An arginine stands out from a strand of TssJ, a lipoprotein of the bacterial type VI secretion system, placing a positive charge beside aromatic and aliphatic side chains. We follow an 86-residue helical minibinder as it is edited against this site. Every structure and every change in binding described here is computed, and none is measured.

The target sequence is: MWGKGCAGALLAFGLCGCTGGLDPAMVPVEAKISGTVWFRGPWPPPDSLLDLRVVAFQVYPPTNVLEEVLGGRALFSERLPAAPSVERASYEITVPQPPMVFRYIIVAQQYGPDIFRHWRVIGVYTRDTVSYRPDSLWVEPGGVYPNVNIQVDFERLPPQPFP

The starting binder is: DEFVRRIIRRQERLFDRAAGNESISEEDIMREFRRSLRALIRLLASIGTSEAGARERREIAQAIFDLLQLYQDFRVRRRRRRRRLQ

Predicted structure:
């Protein structure tokens, strides 16, 4: 009947600076993912840019954006700016319950009115923009991961993982 | 439109109350959240795919993402409060 009773997460407490004071007893639990999305190539028509977000999935391949978010297996950023003049956008995702592994971090575009089905991947966090093999991100309590950058090339989209 | 705003405001108030009060169970919070989401999803499906409904579909889709954002923010707030009480 142990389940997770032997987890060492409680031993991860350490001295941690916080606020403008000295508060070493406070240890931040949530983690933060952030980075820059870079856009190249011709932007699609505005009527296919209904929403644009970074999505971090714990699973690969995911079933779809909404199902994985509802299932607690994905997190998403605020809406990204979507206009032809945009060359880059910063994003941030707060991870409320580390530790967590994200196996597929992407830029998702809602291209049509069906919010369950009309999403496509336009960029992948990867070390290899030829194969688009996704890179994993192992997120620890209090961790800050500021360089999770994603390239978007509208003329060469990554493989689409959604059924 | 008034229905959509009412759902959002009700759910936002629930998340705000639950973030400050750990005695509200996570299961109850999730049940209400899923009910709010299902209501909006059902409303979206009832409009269909015609061009005449395009504006309303966009507004409801945005509201669904507003609910999802409230949920993400709530999870952070509840974890911070739990840590402070420990």

That arginine is target Arg53, and binder Phe65 lies against it and against target Leu66 and Trp119. The binder's third helix supplies most of the interface, while its second helix meets target Leu70, Ile115 and Phe116. Each variant is built on, and compared with, the best design so far, which we call the template.

The binder bearing Arg5Glu + Ala61Gly is predicted to engage the target more tightly than the starting design does, and becomes the template. Position 5, in the first helix, has no lasting contact with either side chain. In the third helix, Ala61 grazes target Ile115, and Gly61 grazes Ile115 and target Arg79. Binder Leu68 gains target Val69 and Leu70, while binder Gln72 and Arg79 give up some packing. Removing a methyl group may let the helix settle differently, but neither edit can be credited alone.

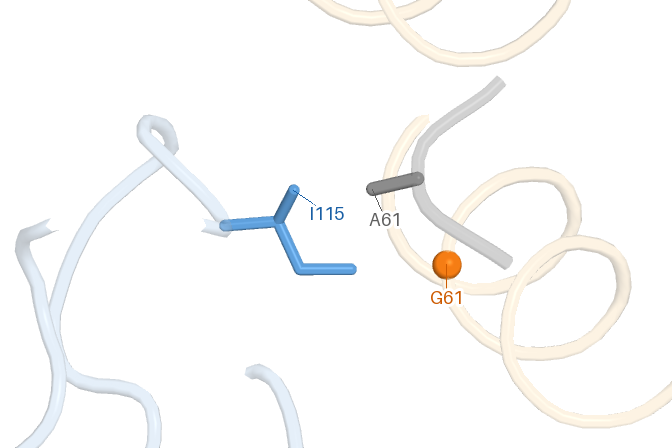
Ala61Gly beside target Ile115, with the old side chain in gray, the new in orange and target residues in blue. The close-ups each come from a single predicted structure, whose polar contacts are dashed; only those that persist from model to model count as bonds in the text.

Here Ile41Val raises predicted binding, and the edit is carried forward. This second-helix residue rests on target Phe116 before and after. Valine keeps the branched, hydrophobic shape with one carbon fewer and may fit more comfortably, though the contacts do not explain the gain.

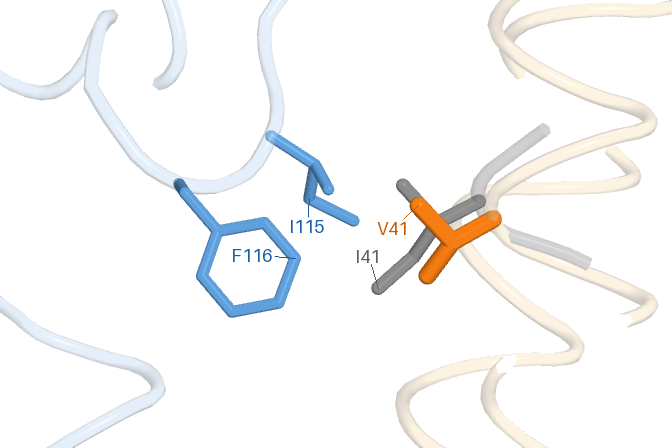
Ile41Val with target Ile115 and Phe116.

Grafting Phe65Trp onto the template greatly loosens its modelled grip on the target, so phenylalanine stays. Phe65 sits among target Arg53, Leu66, Phe76, Ile115 and Trp119. Tryptophan loses Leu66 and the binder moves, breaking the hydrogen bonds from binder Arg58 to target Arg79 and from binder Gln62 to Arg53, although others form. The larger ring probably cannot fit without displacing its helix.

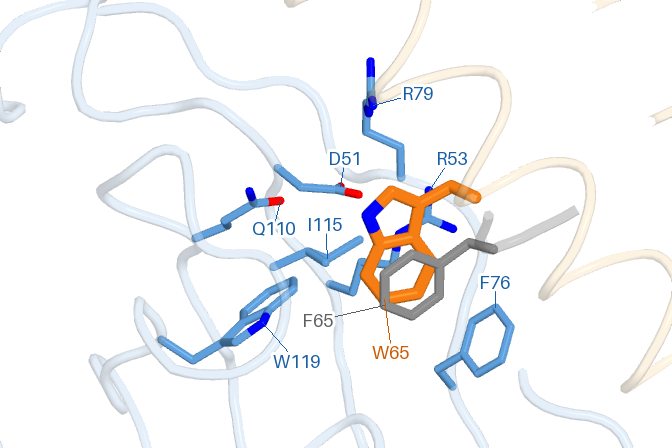
Phe65Trp among target Arg53, Phe76, Ile115 and Trp119.

Once Arg58Gln + Gln69Asn is made, the binder is expected to grip the target far more loosely than the template does, and the pair is dropped. In the third helix, Arg58 leans on target Leu50 and makes a backbone hydrogen bond with target Arg79, despite their like charges. Gln58, in a shifted pose, only brushes Leu50. Position 69 stays marginal, skimming target Phe76 and now Arg53 too. The contacts point toward position 58 without isolating it.

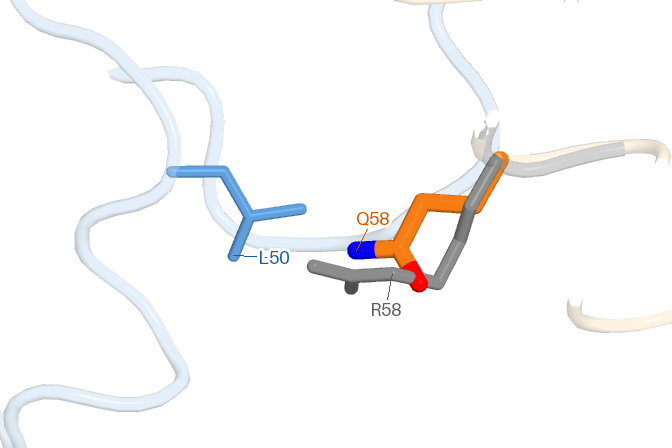
Arg58Gln near target Leu50, with the old binder laid onto the new pose.

For the Gln62Met + Phe65Tyr variant, predicted binding deteriorates sharply, and the template stands. Methionine cannot replace the hydrogen bond from Gln62 to target Arg53, and scarcely reaches target Arg79. Tyr65 keeps target Ile115 and Trp119 and hydrogen bonds to the latter, but leaves Arg53, Leu66 and Phe76 as the binder shifts. Either edit could be responsible, and a new hydrogen bond is evidently no guarantee of a better interface.

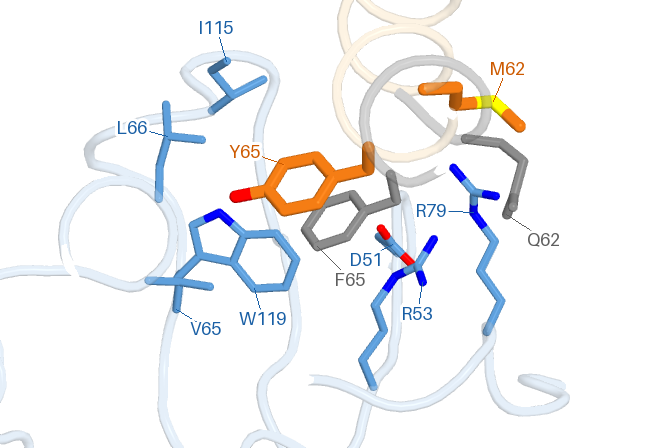
Gln62Met + Phe65Tyr with target Arg53, Leu66, Arg79, Ile115 and Trp119.

The binder bearing Arg84Asn is computed to engage the target about as tightly as the template does, and the edit is not kept. Near the end of the third helix, neither residue holds a steady contact in this comparison, so there is presumably little to gain or lose.

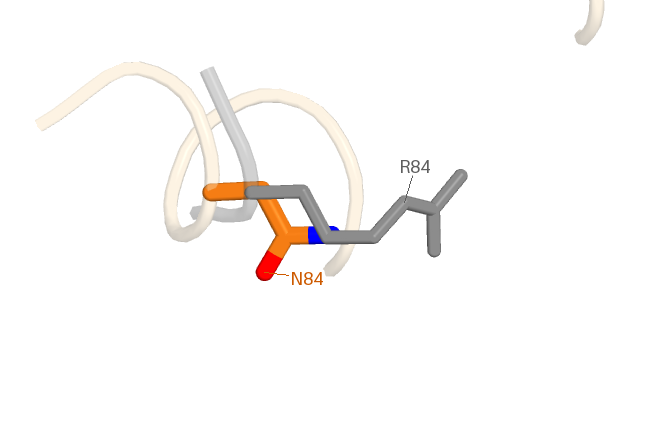
Arg84Asn, with the old binder laid onto the new pose and no target residue near enough to draw.

Here Arg79Val, in the binder's third helix, lowers predicted binding and is set aside. The arginine lies along target Gln97 and hydrogen bonds to it, whereas valine touches target Pro96 instead. The pose changes, and distant contacts go too, including binder Phe33 with target Leu70. A long polar side chain may help hold this end of the helix in register.

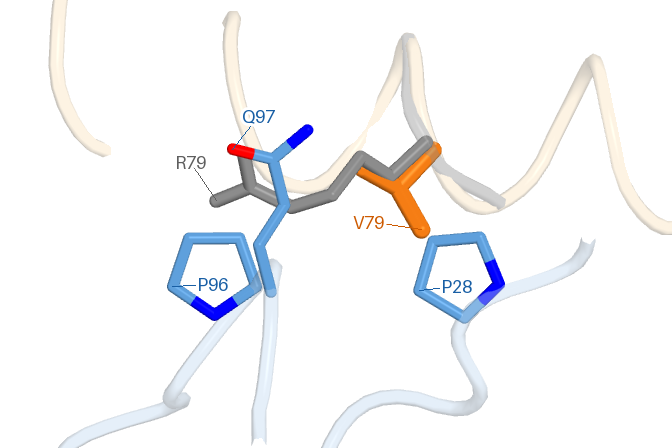
Binder Arg79Val near target Pro28, Pro96 and Gln97, with the old binder laid onto the new pose.

Grafting Phe33Met + Leu37Glu onto the template severely loosens its predicted grip, and neither edit is retained. Both original residues reach from the second helix to cover target Leu70. The variant cannot be placed reliably on the target, so its contacts are unknown. Setting a carboxylate against a leucine is a plausible cost, and losing the aromatic ring may add to it.

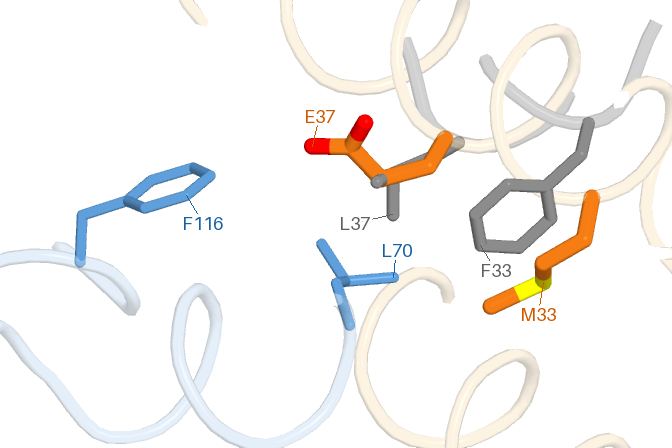
Phe33Met + Leu37Glu with target Leu70 and Phe116.

Once Leu44Ile is made, the modelled binder grips the target much more loosely than the template does, so leucine remains. Leu44, in the second helix, presses against target Ile115. Isoleucine loses that contact and only grazes target Pro113 as the binder shifts. The two are isomers, so shape is the likely cause: branching nearer the backbone changes where the side chain can reach and suits a helix less well.

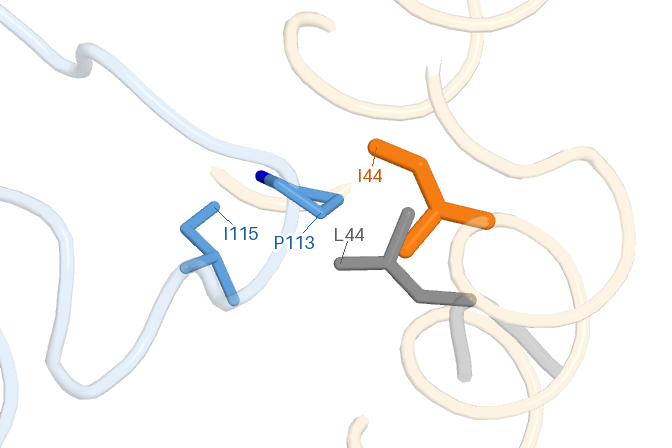
Leu44Ile beside target Pro113 and Ile115.

For the Arg58Lys variant, computed binding deteriorates greatly, and arginine is kept. Lysine still lies against target Leu50, but the backbone hydrogen bond with target Arg79 disappears. The binder moves, also separating its Gln62 from target Arg53 and its Phe33 from target Leu70. Positive charge alone is not enough. Since glutamine loses the same backbone bond, arginine's particular length and shape may support this pose.

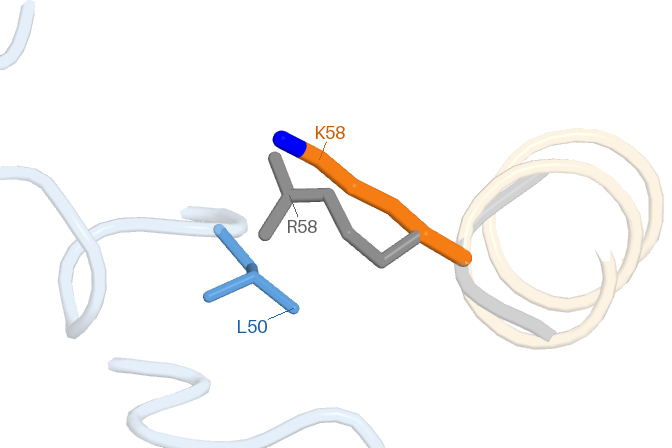
Arg58Lys near target Leu50, with the old binder laid onto the new pose.

The binder bearing Phe65Leu + Val76Arg is predicted to engage the target far less tightly than the template does, and is discarded. Leu65 keeps target Ile115 and Trp119 and adds Asp51, but loses Arg53, Leu66 and Phe76. Farther along the helix, binder position 76 trades target Pro96 for Thr94, and the pose shifts. Leucine lacks the flat face that suits arginine and aromatic neighbours, though the bulky, charged Arg76 may share the blame.

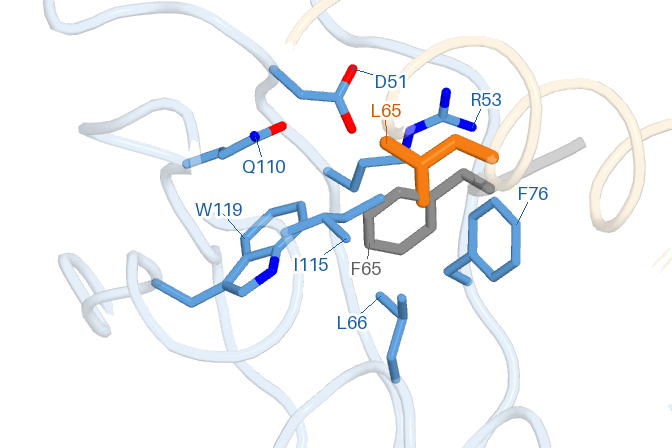
Phe65Leu among target Asp51, Arg53, Leu66, Phe76, Ile115 and Trp119.

Here Gly61Thr + Gln62Asp raises predicted binding, and this variant becomes the template. Where glycine made only glancing contacts, Thr61 rests on target Asp51. Where Gln62 hydrogen bonded to target Arg53, Asp62 forms salt bridges with Arg53 and target Arg79. Binder Arg58 now also lies against that Arg79, while Phe65 lets go of target Ile115. A carboxylate suits this cluster of positive charges and may ease their repulsion, but its contribution cannot be separated from the threonine's.

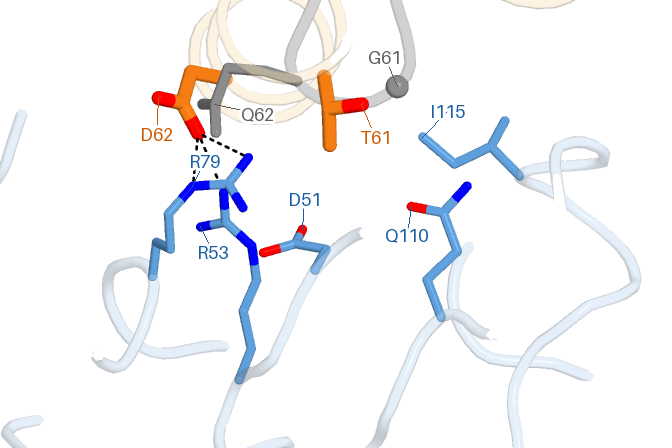
Gly61Thr + Gln62Asp with target Asp51, Arg53 and Arg79.

Grafting Ala54Arg + Gln69Arg onto the template leaves its modelled grip essentially unchanged, and the pair is not adopted. Early in the third helix, position 54 goes from no steady contact to brushing target Pro46. Arg69 meets target Phe76 more fully than glutamine did and forms a salt bridge with target Glu78, but also comes close to target Arg53. Attraction and repulsion may roughly cancel.

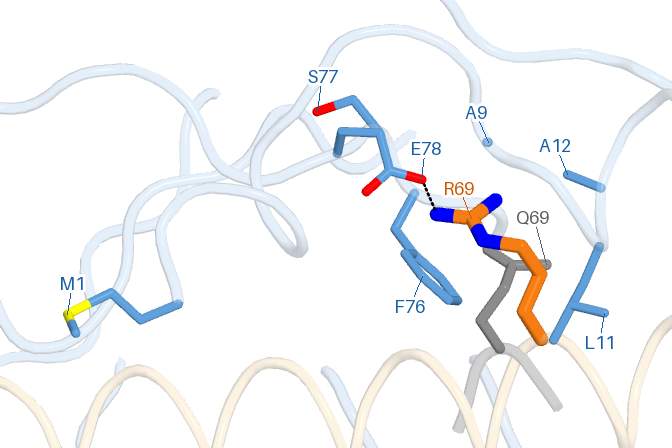
Gln69Arg near target Phe76, Ser77 and Glu78.

Once Arg57Trp + Arg79Thr is made, the binder is expected to grip far more loosely, so the template stays. Both third-helix edits look productive locally. Trp57 keeps target Leu50 and adds packing and a backbone hydrogen bond at target Pro113. Thr79 exchanges target Gln97 for Pro28, Val29 and a bond to the Pro96 backbone. Yet the binder shifts, pulling its Arg58 off target Arg79 and its Thr61 off target Asp51. The new contacts seem to come at the expense of more valuable ones.

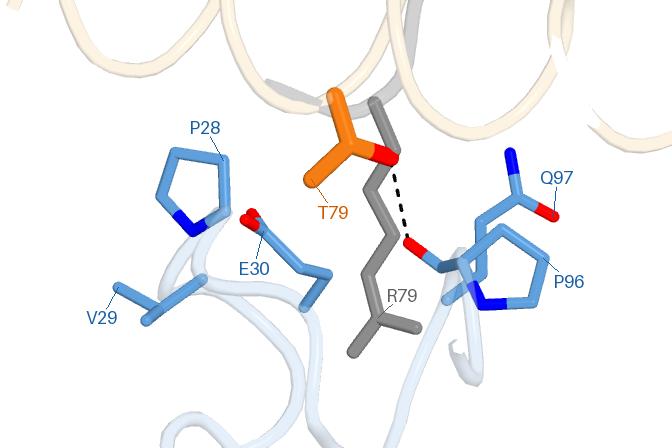
Binder Arg79Thr near target Pro28, Val29, Pro96 and Gln97, with the old binder laid onto the new pose.

For the Ala54Arg variant, predicted binding persists about unchanged, and alanine stays. Alanine has no stable partner, and arginine merely skims target Pro46 and Ala82. Since this edit is neutral alone, Gln69Arg was probably close to neutral in the earlier pair as well.

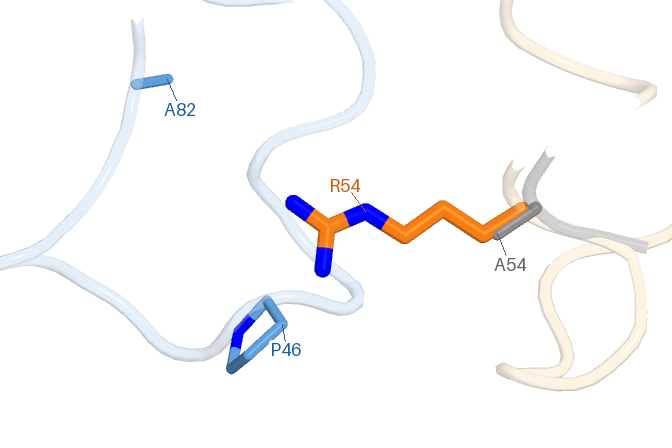
Ala54Arg with target Pro46 and Ala82.

The binder bearing Asp62Met + Leu68Glu is computed to engage the target much less tightly than the template does, and is not carried forward. No dependable pose emerges, so we can reason only from the old contacts. Methionine cannot form the salt bridges of Asp62, and glutamate brings a charge to where Leu68 nestled among target Val69, Leu70 and Phe76. Either mismatch could account for the loss.

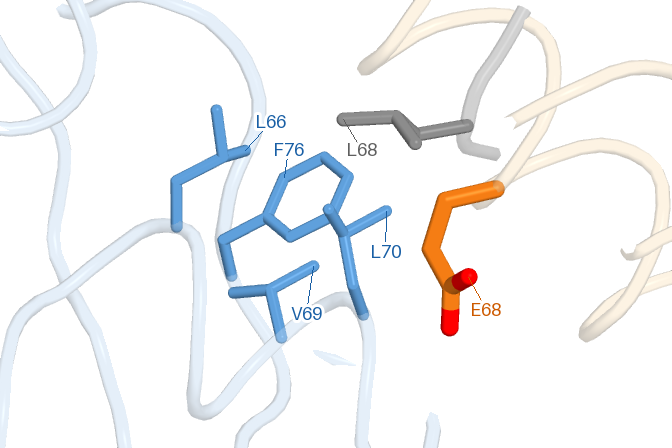
Leu68Glu with target Leu66, Val69, Leu70 and Phe76.

Here Thr49Leu + Arg79Ala greatly lowers predicted binding, and the template is retained. Thr49, in the loop before the third helix, touches target Leu50 and Pro113, while leucine keeps only Pro113. Ala79 still meets target Gln97 but loses the hydrogen bond. The binder moves, parting its Asp62 from target Arg53 and its Thr61 from target Asp51. Every replacement of binder Arg79 accompanies a shifted pose, although only valine was tested alone.

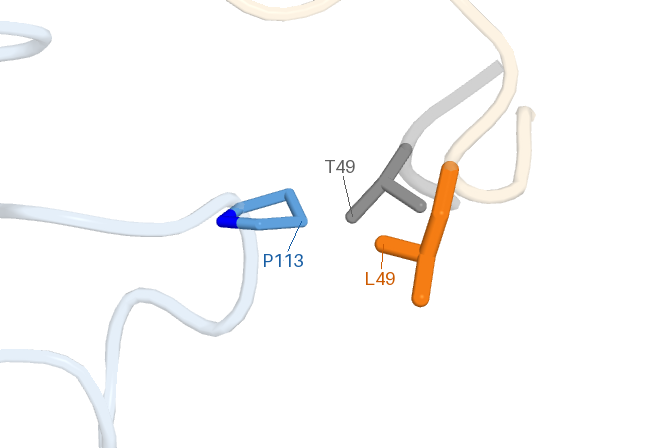
Thr49Leu beside target Pro113, with the old binder laid onto the new pose.

The best design overall is the starting binder with Arg5Glu + Ile41Val + Ala61Thr + Gln62Asp, position 61 having passed through glycine. It is predicted to bind far better than the start, and its interface is modelled with confidence.

Its sequence is: DEFVERIIRRQERLFDRAAGNESISEEDIMREFRRSLRALVRLLASIGTSEAGARERREITDAIFDLLQLYQDFRVRRRRRRRRLQ

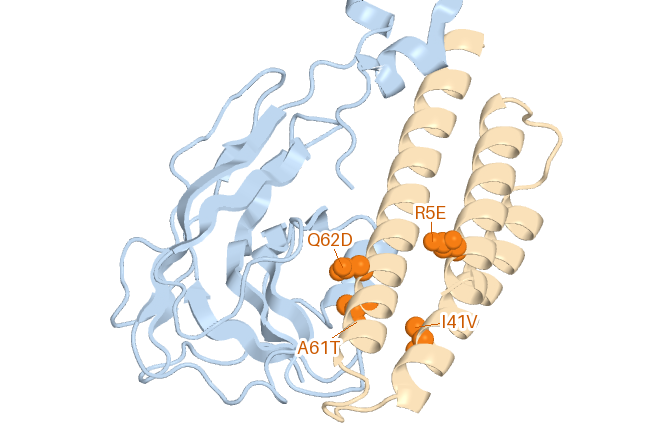
The whole final complex, with the target in pale blue, the binder in pale orange and the side chains that differ from the start as orange spheres.

The predictions favor a binder that pairs closely fitted hydrophobic side chains with an acidic residue facing the target's arginines. At the centre, they prefer phenylalanine at binder position 65, against target Arg53, Phe76 and Trp119. Beside it they favor Thr61 and Asp62 together, the first on target Asp51 and the second bridging target Arg53 and Arg79. Binder Phe33, Leu37 and Leu68 give target Leu70 a nonpolar cover, while valine at 41 and leucine at 44 suit the target loop carrying Ile115 and Phe116. Arginines at binder positions 58 and 79 appear to steady the long helix through target Arg79 and Gln97, respectively.

The predictions disfavor variants that put acids against the hydrophobic patch, enlarge the ring at position 65 or shorten either of those binder arginines, and they show little response to the edits at positions 54 and 84. Even swaps as mild as leucine to isoleucine or arginine to lysine can be costly in these models, so a new contact is best judged by whether the rest of the interface stays in place.